The target is a Bacillales protein annotated as a group-specific protein. Its binding site consists mainly of β-strands, with exposed backbone edges, a patch of aromatic and aliphatic side chains, and acidic loops nearby.

Target sequence: MLSSNKNGCDDNCPPRPLTENEQSLTFSNCVPVSGTSSTTGNIVFTADPEIDVTMIGSFESTNGVGFNALIVFNSRPSMNLNVPPVDSATFIFNDIREIALFSLVGGQEYTGIFKYKVSFTFEA

Starting design, a 65-residue minibinder: EKIRILSGEVEFRTKDGVRKFTHKELQRYARENGILIYFPHYEVNENGNLQLRLTKTDREFYIQL

This is the structural model for those sequences.
């Protein structure tokens, strides 16, 4: 296992200083996901490009059918994350614009759980 | 149509420190202090999945159904 925990930048990592008018929100959620298309993305996350987003996330299959998560960044090439049928795929990224899910085989239904902790910073 | 999930705690950080709110408490705090803030928006997408959207918005608030 390349990561010992889903919280790669743990509680002891100090956040960057905020400027005078910056504010930051951090929250978590755990949501079910499902889809069948291998060509039309199942969008489960989007962020406006000006929002400074950091996410610790994971995908886990719940029906034993693997799937892919395409992570689209604002300023670097997209990354494909394979979610295996029997384990979870965990990531820590900043600069995320969009996350879309794809079935490995068109018409094959995957079901899963998307868990995340998101921090984002904005000016008030 | 916008749907907002009002559950769990939100950590709100400013130059003056960190405070924990429920989503409802943060909305009330922002309204009472005249603060324009982003809120996470949840929408049901074409696959029936709950999509999280982080977007600039007015101080419009929606009740989770």
């Amino acid at each position: 296992m390349l990561s010992s925990n889903k919280n790669g930048c743990d509680d002891n990592c100090p956040p960057r200083p905020l400027t005078e008018n910056e504010q930051s929100l951090t929250f978590s959620n755990c949501v079910p996901v499902s889809g069948t298309s291998s060509t039309t993305g199942n969008i489960v996350f989007t962020a406006d490009p000006e929002i400074d987003v950091t996410m610790i996330g994971s995908f886990e299959s719940t029906n034993g059918v693997g799937f892919n998560a395409l992570i689209v960044f604002n300023s670097r090439p997209s990354m494909n994350l394979n979610v295996p049928p029997v384990d979870s795929a965990t990531f820590i990224f900043n600069d995320i614009r969009e996350i879309a899910l794809f079935s490995l085989v068109g018409g094959q239904e995957y079901t899963g759980i998307f868990k995340y902790k998101v921090s984002f910073t904005f000016e008030a | 149509e916008k749907i907002r999930i009002l559950s769990g705690e939100v950590e709100f950080r400013t130059k003056d420190g960190v405070r924990k709110f429920t989503h409802k408490e943060l909305q009330r705090y922002a309204r009472e202090n005249g603060i324009l803030i982003y809120f996470p928006h949840y929408e049901v997408n074409e696959n029936g999945n709950l999509q999280l959207r982080l977007t600039k918005t007015d101080r419009e608030f929606y009740i989770q159904l």

All structures and binding effects described here are computed estimates, and none has been tested by experiment.

At the start, binder strand 1 pairs with the backbone of target Ser24 and Thr26, while binder strand 4 pairs with target Val44, Thr46 and Asp48. Each round swaps residues in the binder and is compared with the working design, the best one up to that point.

## Round 1: Position 54

What does p.Leu54Ile, in strand 4, do?

Result: The swap is computed to be favorable and is kept. Isoleucine retains the backbone hydrogen bonds and the contacts with target Phe45, Ala47 and Phe120, but not Val53. Binder Tyr38 gains contact with target Asp48, Glu50 and Phe120, while binder Lys56 loses a backbone hydrogen bond. Branching closer to the backbone may let the neighboring strand settle better.

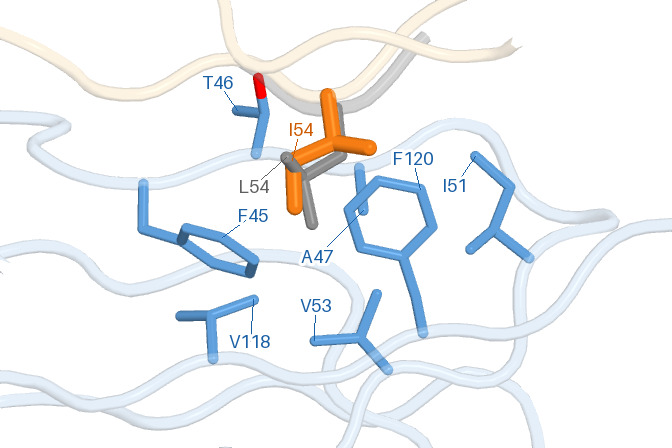
The p.Leu54Ile swap, with the old side chain gray, the new one orange, and target residues including Phe45, Ala47 and Phe120 blue. Here and below, any dashes link polar atoms that lie close in one sampled model; the text follows the consensus of the predictions, so the two can differ.

## Round 2: Positions 5 and 54

How does p.Ile5Leu/p.Ile54Leu, in a loop and strand 4, fare?

Result: It is predicted to diminish binding and is dropped. Neither residue at binder position 5 touches the target consistently. Leucine at 54 adds contacts with target Phe27 and Val53, but binder Tyr38 leaves target Asp48. This agrees with round 1, although the loop swap may also contribute.

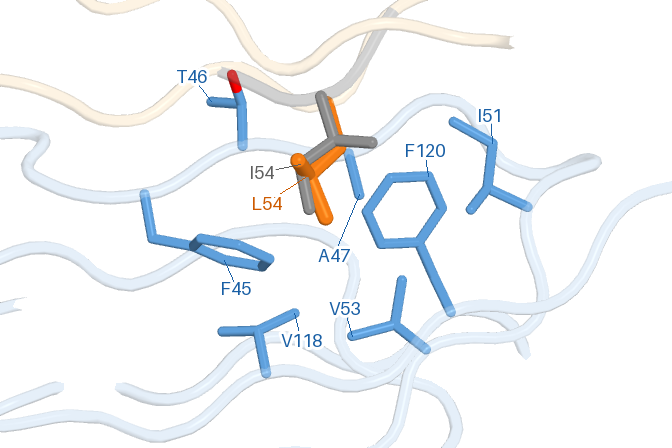
The p.Ile54Leu swap beside target Phe45, Val53 and Phe120.

## Round 3: Positions 10 and 12

What happens when strand 1 takes p.Val10Met/p.Phe12Ala?

Result: The pair is computed to be strongly unfavorable and is discarded. Both original side chains rest against target Leu25, and the phenylalanine also meets target Gln23. The variant cannot be placed reliably, so its contacts are unknown. Removing the ring could leave a hydrophobic gap, or methionine could fit poorly.

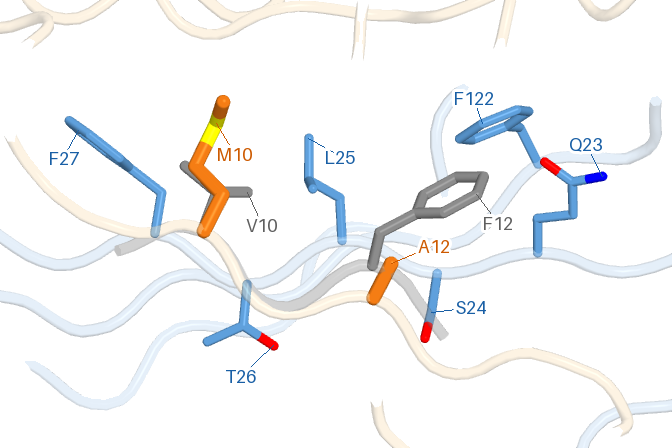
The p.Val10Met/p.Phe12Ala swaps near target Gln23, Leu25 and Phe27.

## Round 4: Positions 26 and 47

What follows from p.Leu26Tyr/p.Asn47Thr, in helix 1 and a loop?

Result: Predicted binding diminishes, so the working design stays. Tyrosine still meets target Leu25. Threonine touches target Asn42 but lacks the hydrogen bond that asparagine makes there. Losing that amide may matter, though the bulkier helix residue could also be responsible.

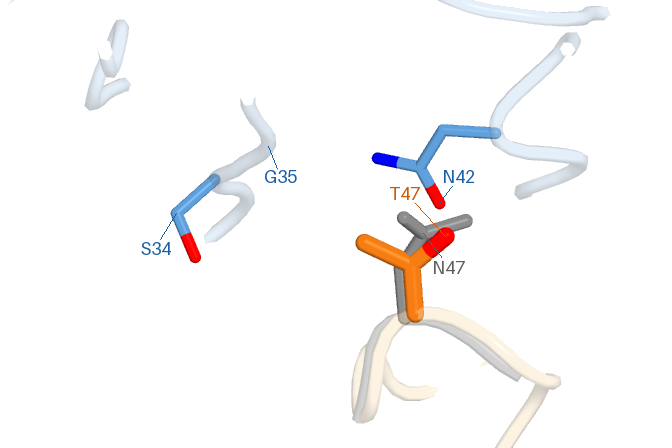
The p.Asn47Thr swap with target Ser34, Gly35 and Asn42.

## Round 5: Position 53

How does strand 4 respond to p.Arg53Asn?

Result: The computed effect is about neutral, and arginine stays. Arginine only grazes target Thr46, whereas asparagine hydrogen-bonds to it. However, binder Gln51 loses its own bond to that threonine and binder Lys15 loses a salt bridge to target Glu20, so gains and losses may cancel.

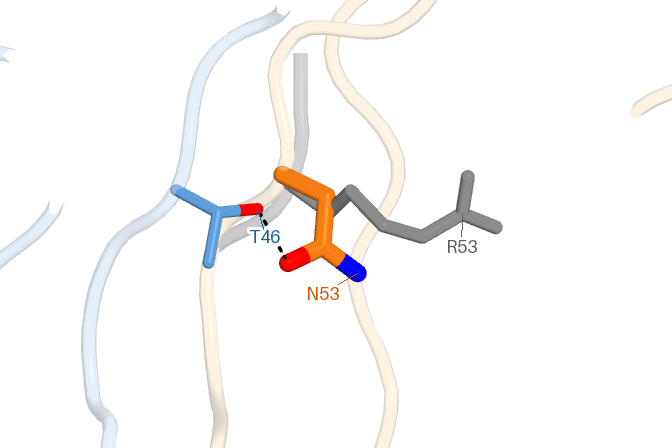
The p.Arg53Asn swap next to target Thr46.

## Round 6: Positions 9 and 37

What do the loop swaps p.Glu9Leu/p.Ile37Lys do?

Result: They are predicted to boost binding and join the working design. Binder position 9 still only brushes target Thr26 and Phe27, and lysine lies against target Phe122 just as isoleucine does. Elsewhere, binder Val10 and His23 gain contact with target Phe27, and binder Leu36 with target Phe122, while binder Tyr38 loses some contact. The benefit may be indirect and cannot be assigned to either swap.

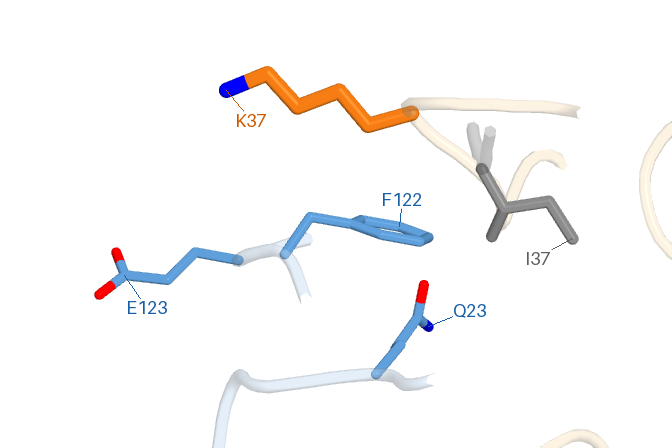
The p.Ile37Lys swap near target Gln23, Phe122 and Glu123.

## Round 7: Positions 12 and 49

How does p.Phe12Tyr/p.Asn49Tyr, in strands 1 and 4, fare?

Result: Predicted binding diminishes sharply, and the pair is dropped. Binder Tyr12 keeps the ring's contacts and adds a hydrogen bond to target Gln23. Binder Tyr49 leans on target Ser34, Gly35 and Asn42 but lacks asparagine's hydrogen bonds, and binder Asn47 separates from target Asn42. The broken polar network is a plausible cause, though neither swap is isolated.

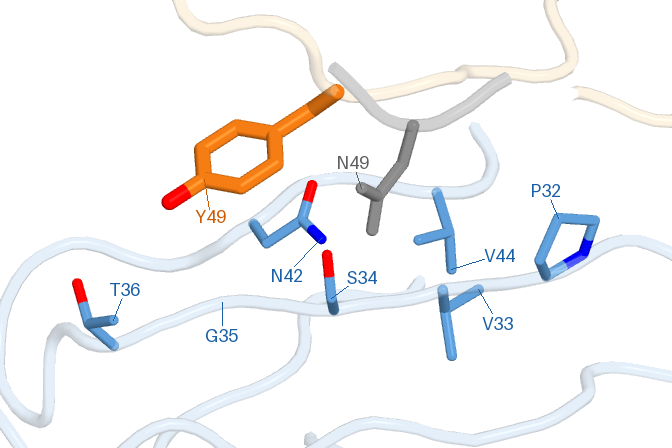
The p.Asn49Tyr swap among target Val33, Ser34, Gly35 and Asn42.

## Round 8: Positions 11 and 26

What comes of p.Glu11Ala/p.Leu26Val, in strand 1 and helix 1?

Result: This pair is computed to be highly unfavorable and is not kept. Beforehand, binder Glu11 pairs with and rests against target Thr26, and binder Leu26 touches target Leu25. No dependable bound structure emerges for the variant. Alanine generally favors helices and valine strands, so each may suit its new setting poorly.

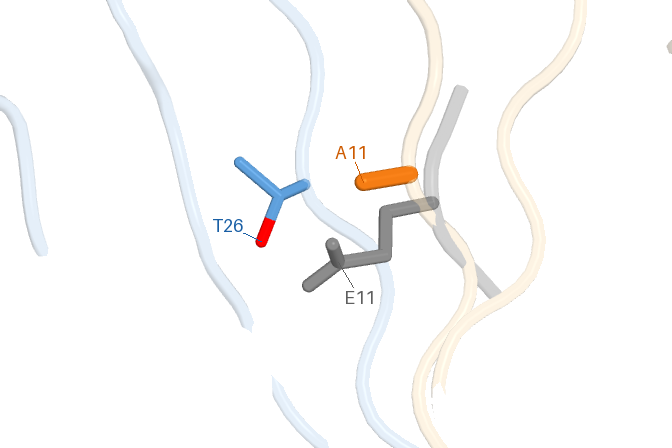
The p.Glu11Ala swap beside target Thr26.

## Round 9: Positions 15 and 56

What is the effect of p.Lys15Gln/p.Lys56Arg, in a loop and strand 4?

Result: The swaps are predicted to diminish binding, so both lysines stay. Glutamine touches target Thr19 as well as Glu20 but carries no charge. Arginine loses lysine's salt bridge to target Glu50 and only skims target Asp48. Poorer charge pairing at either acidic loop could explain the decline.

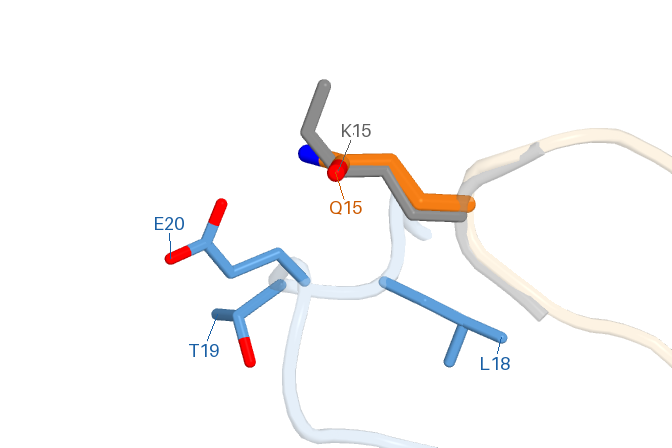
The p.Lys15Gln swap with target Leu18, Thr19 and Glu20.

## Round 10: Positions 13 and 37

How does p.Arg13Gln/p.Lys37Tyr, in strand 1 and a loop, turn out?

Result: It is computed to be very unfavorable and is discarded. Glutamine keeps the strand pairing and contact with target Leu18, but loses arginine's reach to target Pro15 and its hydrogen bond to the backbone of target Arg16. Tyrosine meets target Ala124 instead of Phe122. Either loss could loosen the interface.

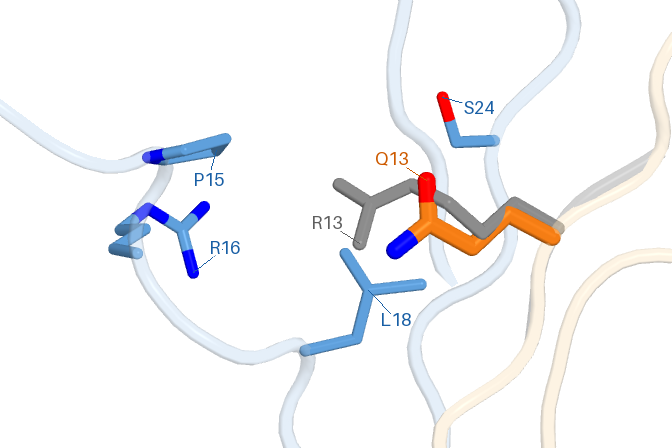
The p.Arg13Gln swap near target Pro15, Arg16, Leu18 and Ser24.

## Round 11: Position 15

What does the loop swap p.Lys15Arg do?

Result: Predicted binding is essentially unchanged, and lysine remains. Arginine preserves the positive charge and the contact with target Glu20, and forms a salt bridge there. That added interaction brings no clear advantage.

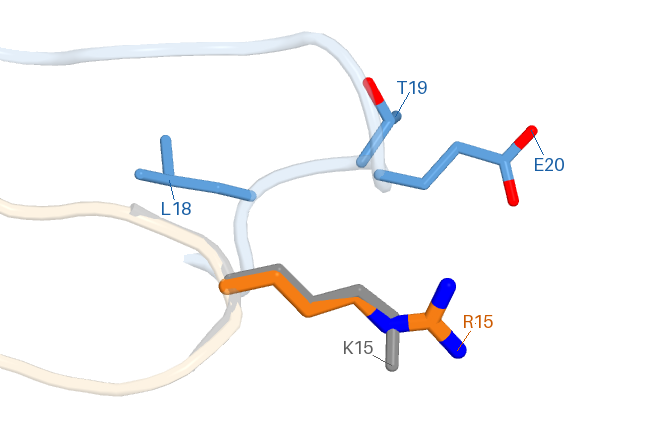
The p.Lys15Arg swap beside target Leu18, Thr19 and Glu20.

## Round 12: Positions 15 and 40

What happens with p.Lys15Ile/p.Pro40Arg, in a loop and strand 3?

Result: The computed effect is unfavorable, and neither swap is kept. The new residues still touch target Glu20 and Phe27, respectively, but binder His23, Lys37 and Tyr38 each lose some contact. A hydrophobic group beside an acid and a charge beside an aromatic patch may both be poorer matches.

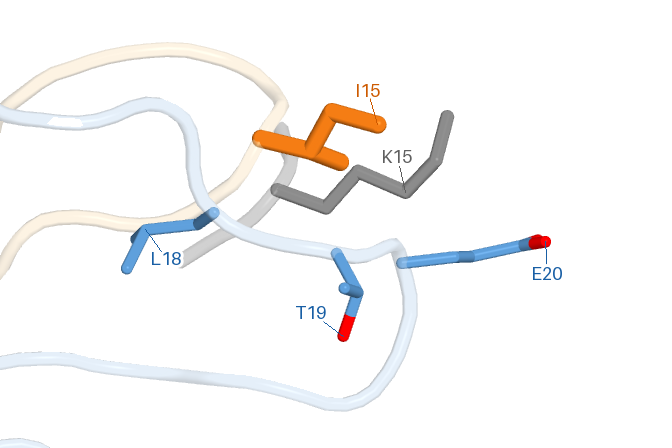
The p.Lys15Ile swap near target Leu18, Thr19 and Glu20.

## Round 13: Positions 7 and 12

How does p.Ser7Pro/p.Phe12Tyr, in a loop and strand 1, fare?

Result: The pair is predicted to boost binding and is carried forward. Proline lightly touches target Ser28 and Asn29, where serine has no lasting contact, and may stiffen the loop. Tyrosine stays against target Gln23 and Leu25 while adding a hydrogen bond to the former. Neither earns sole credit, but tyrosine's acceptance here points toward p.Asn49Tyr as the problem in round 7.

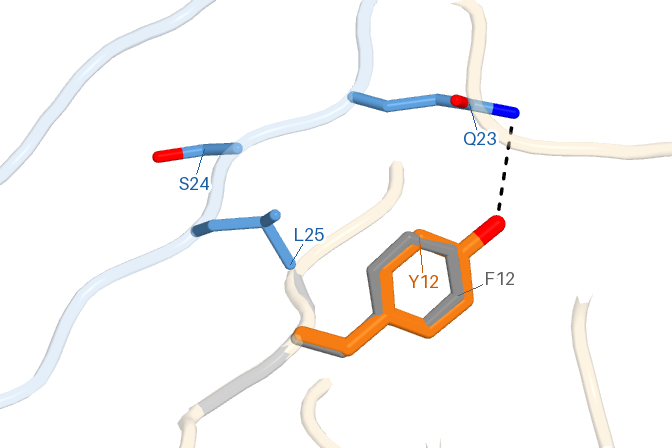
The p.Phe12Tyr swap with target Gln23, Ser24 and Leu25.

## Round 14: Positions 1 and 35

What follows from the loop swaps p.Glu1Ser/p.Ile35Val?

Result: They are computed to be favorable and enter the working design. Binder position 1 has no persistent target contact either way, and position 35 still just grazes target Gln23. Binder Pro40 gains contact with target Leu25, while binder Tyr42 loses its hydrogen bond to target Asn29. These contacts do not clearly explain the gain.

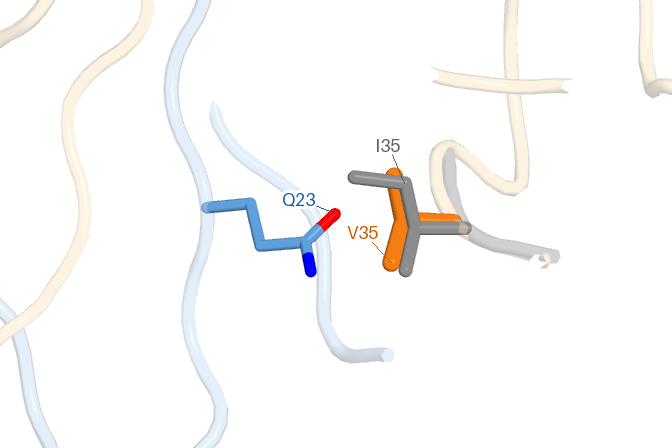
The p.Ile35Val swap next to target Gln23.

## Round 15: Positions 51 and 62

What does p.Gln51Thr/p.Tyr62Glu, in strand 4 and helix 2, do?

Result: It is predicted to diminish binding greatly and is dropped. Threonine keeps contact with target Ile43 and Val44, adding a hydrogen bond to the former's backbone and contact with target Phe45. Binder position 62 has no regular target partner before or after. The contacts leave the large decline unexplained, though an effect on the binder's fold is possible.

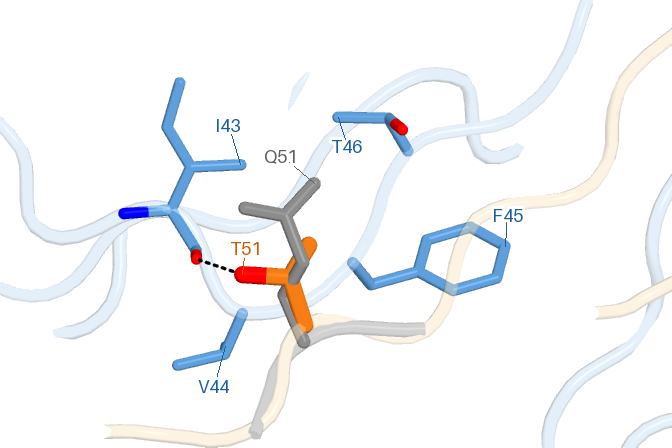
The p.Gln51Thr swap beside target Ile43, Val44, Phe45 and Thr46.

## Round 16: Positions 16 and 36

How do the loop swaps p.Asp16Lys/p.Leu36Ile turn out?

Result: The computed effect is strongly unfavorable, so the working design stands. Binder position 16 still makes no stable target contact, and position 36 stays against target Phe122. Although some contacts form elsewhere, binder Lys15, Tyr38 and Pro40 lose target Glu20, Asp48 and Leu25, respectively. The charge reversal or the altered branching may reshape a loop.

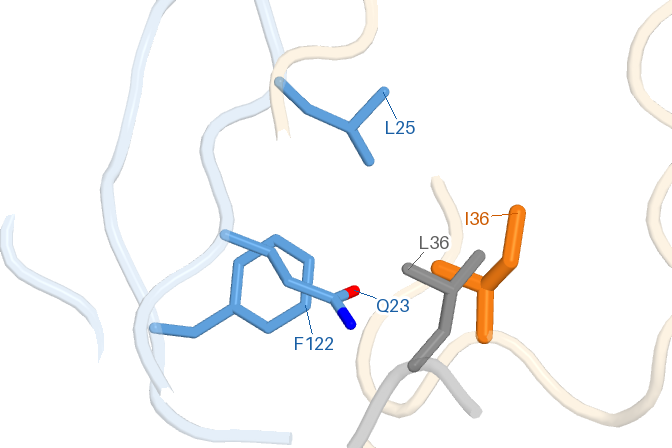
The p.Leu36Ile swap near target Gln23, Leu25 and Phe122.

## Round 17: Position 51

What does p.Gln51Thr do by itself in strand 4?

Result: It is predicted to diminish binding, and glutamine stays. Threonine again adds a hydrogen bond to the backbone of target Ile43 and contact with target Phe45, so the contacts do not account for the loss. The decline is milder than in round 15, suggesting that p.Tyr62Glu carries a further cost there.

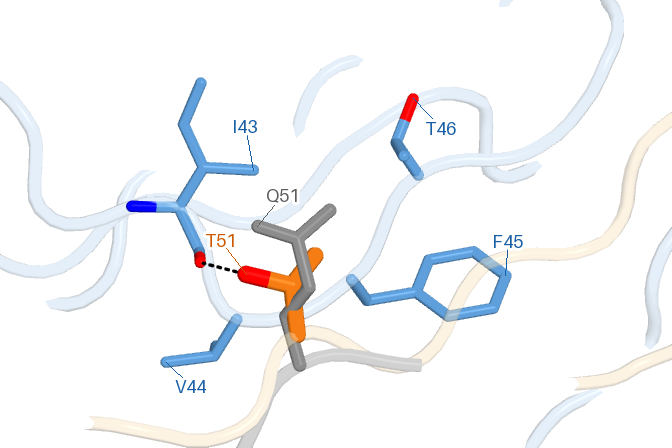
The p.Gln51Thr swap with target Ile43 through Thr46.

## Round 18: Position 15

What is the effect of the loop swap p.Lys15Tyr?

Result: It is computed to be unfavorable and is left out. In the current working design, lysine forms a salt bridge with target Glu20. Tyrosine keeps the contact but cannot pair charges. A preference for positive charge would fit this result, the tolerance of arginine, and the declines in the pairs containing glutamine or isoleucine here.

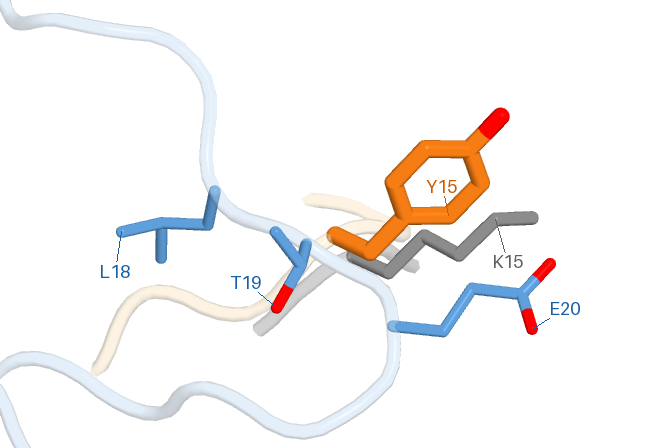
The p.Lys15Tyr swap beside target Leu18, Thr19 and Glu20.

## Round 19: Positions 1 and 49

How does p.Ser1Tyr/p.Asn49Trp, at the N-terminus and in strand 4, fare?

Result: Predicted binding diminishes steeply, and the pair is discarded. Beforehand, binder Ser1 has no consistent target contact, while binder Asn49 hydrogen-bonds to target Asn42 and the backbone of target Ser34. The variant's placement is too uncertain to read contacts from. As in round 7, a large ring may not fit at position 49, though neither round isolates that swap.

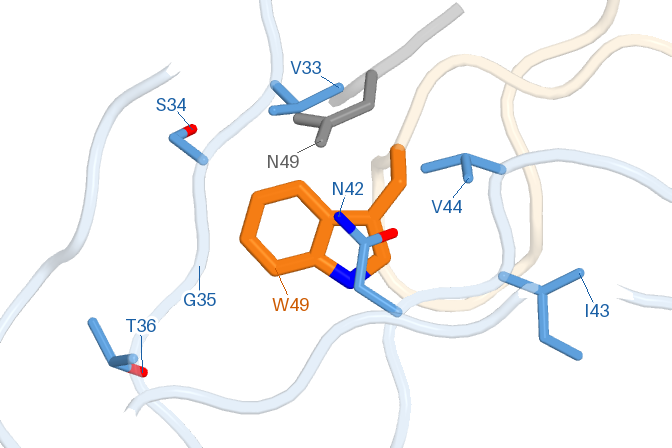
The p.Asn49Trp swap among target Val33, Ser34, Gly35 and Asn42.

## The resulting design

The best design overall is the one from round 14, carrying p.Glu1Ser/p.Ser7Pro/p.Glu9Leu/p.Phe12Tyr/p.Ile35Val/p.Ile37Lys/p.Leu54Ile. It is predicted to bind far better than the starting design, and its interface is modeled with confidence.

Final sequence: SKIRILPGLVEYRTKDGVRKFTHKELQRYARENGVLKYFPHYEVNENGNLQLRITKTDREFYIQL

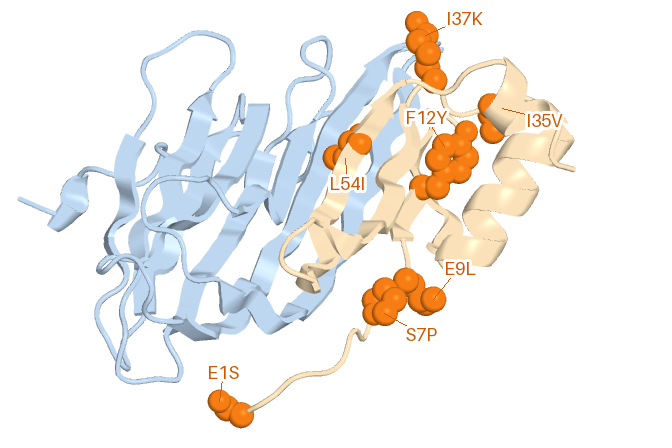
The whole final complex, with the target pale blue, the binder pale orange, and side chains that differ from the start as orange spheres.

## What this target wants from a binder

The predictions favor a binder that pairs with both strand edges: binder Gly8, Glu11 and Arg13 with target Ser28, Thr26 and Ser24, and binder Leu52 and Ile54 with target Val44, Thr46 and Asp48. Nonpolar and aromatic side chains fill out the interface. Binder Val10, Tyr12, Leu26 and Pro40 surround target Leu25, while binder Leu52 and Ile54 cover target Phe45 and its neighbors, with isoleucine preferred over leucine at 54. Binder Leu36, Lys37 and Tyr38 gather around target Phe122.

At the rim, the models favor specific polar partners. These are a long arginine at binder position 13, a positive residue at 15 for target Glu20, and lysine at 56 for target Glu50. Small amides at binder positions 45, 47 and 49 sit around target Asn42, and glutamine is preferred over threonine at binder position 51.

The predictions discourage large rings at binder position 49, uncharged residues at 15, and shorter side chains at 11, 12, 13 or 26, although most of that evidence comes from paired swaps. They also suggest caution with charge changes at binder positions 16 and 62, even without steady target contact, and they do not reward every added hydrogen bond.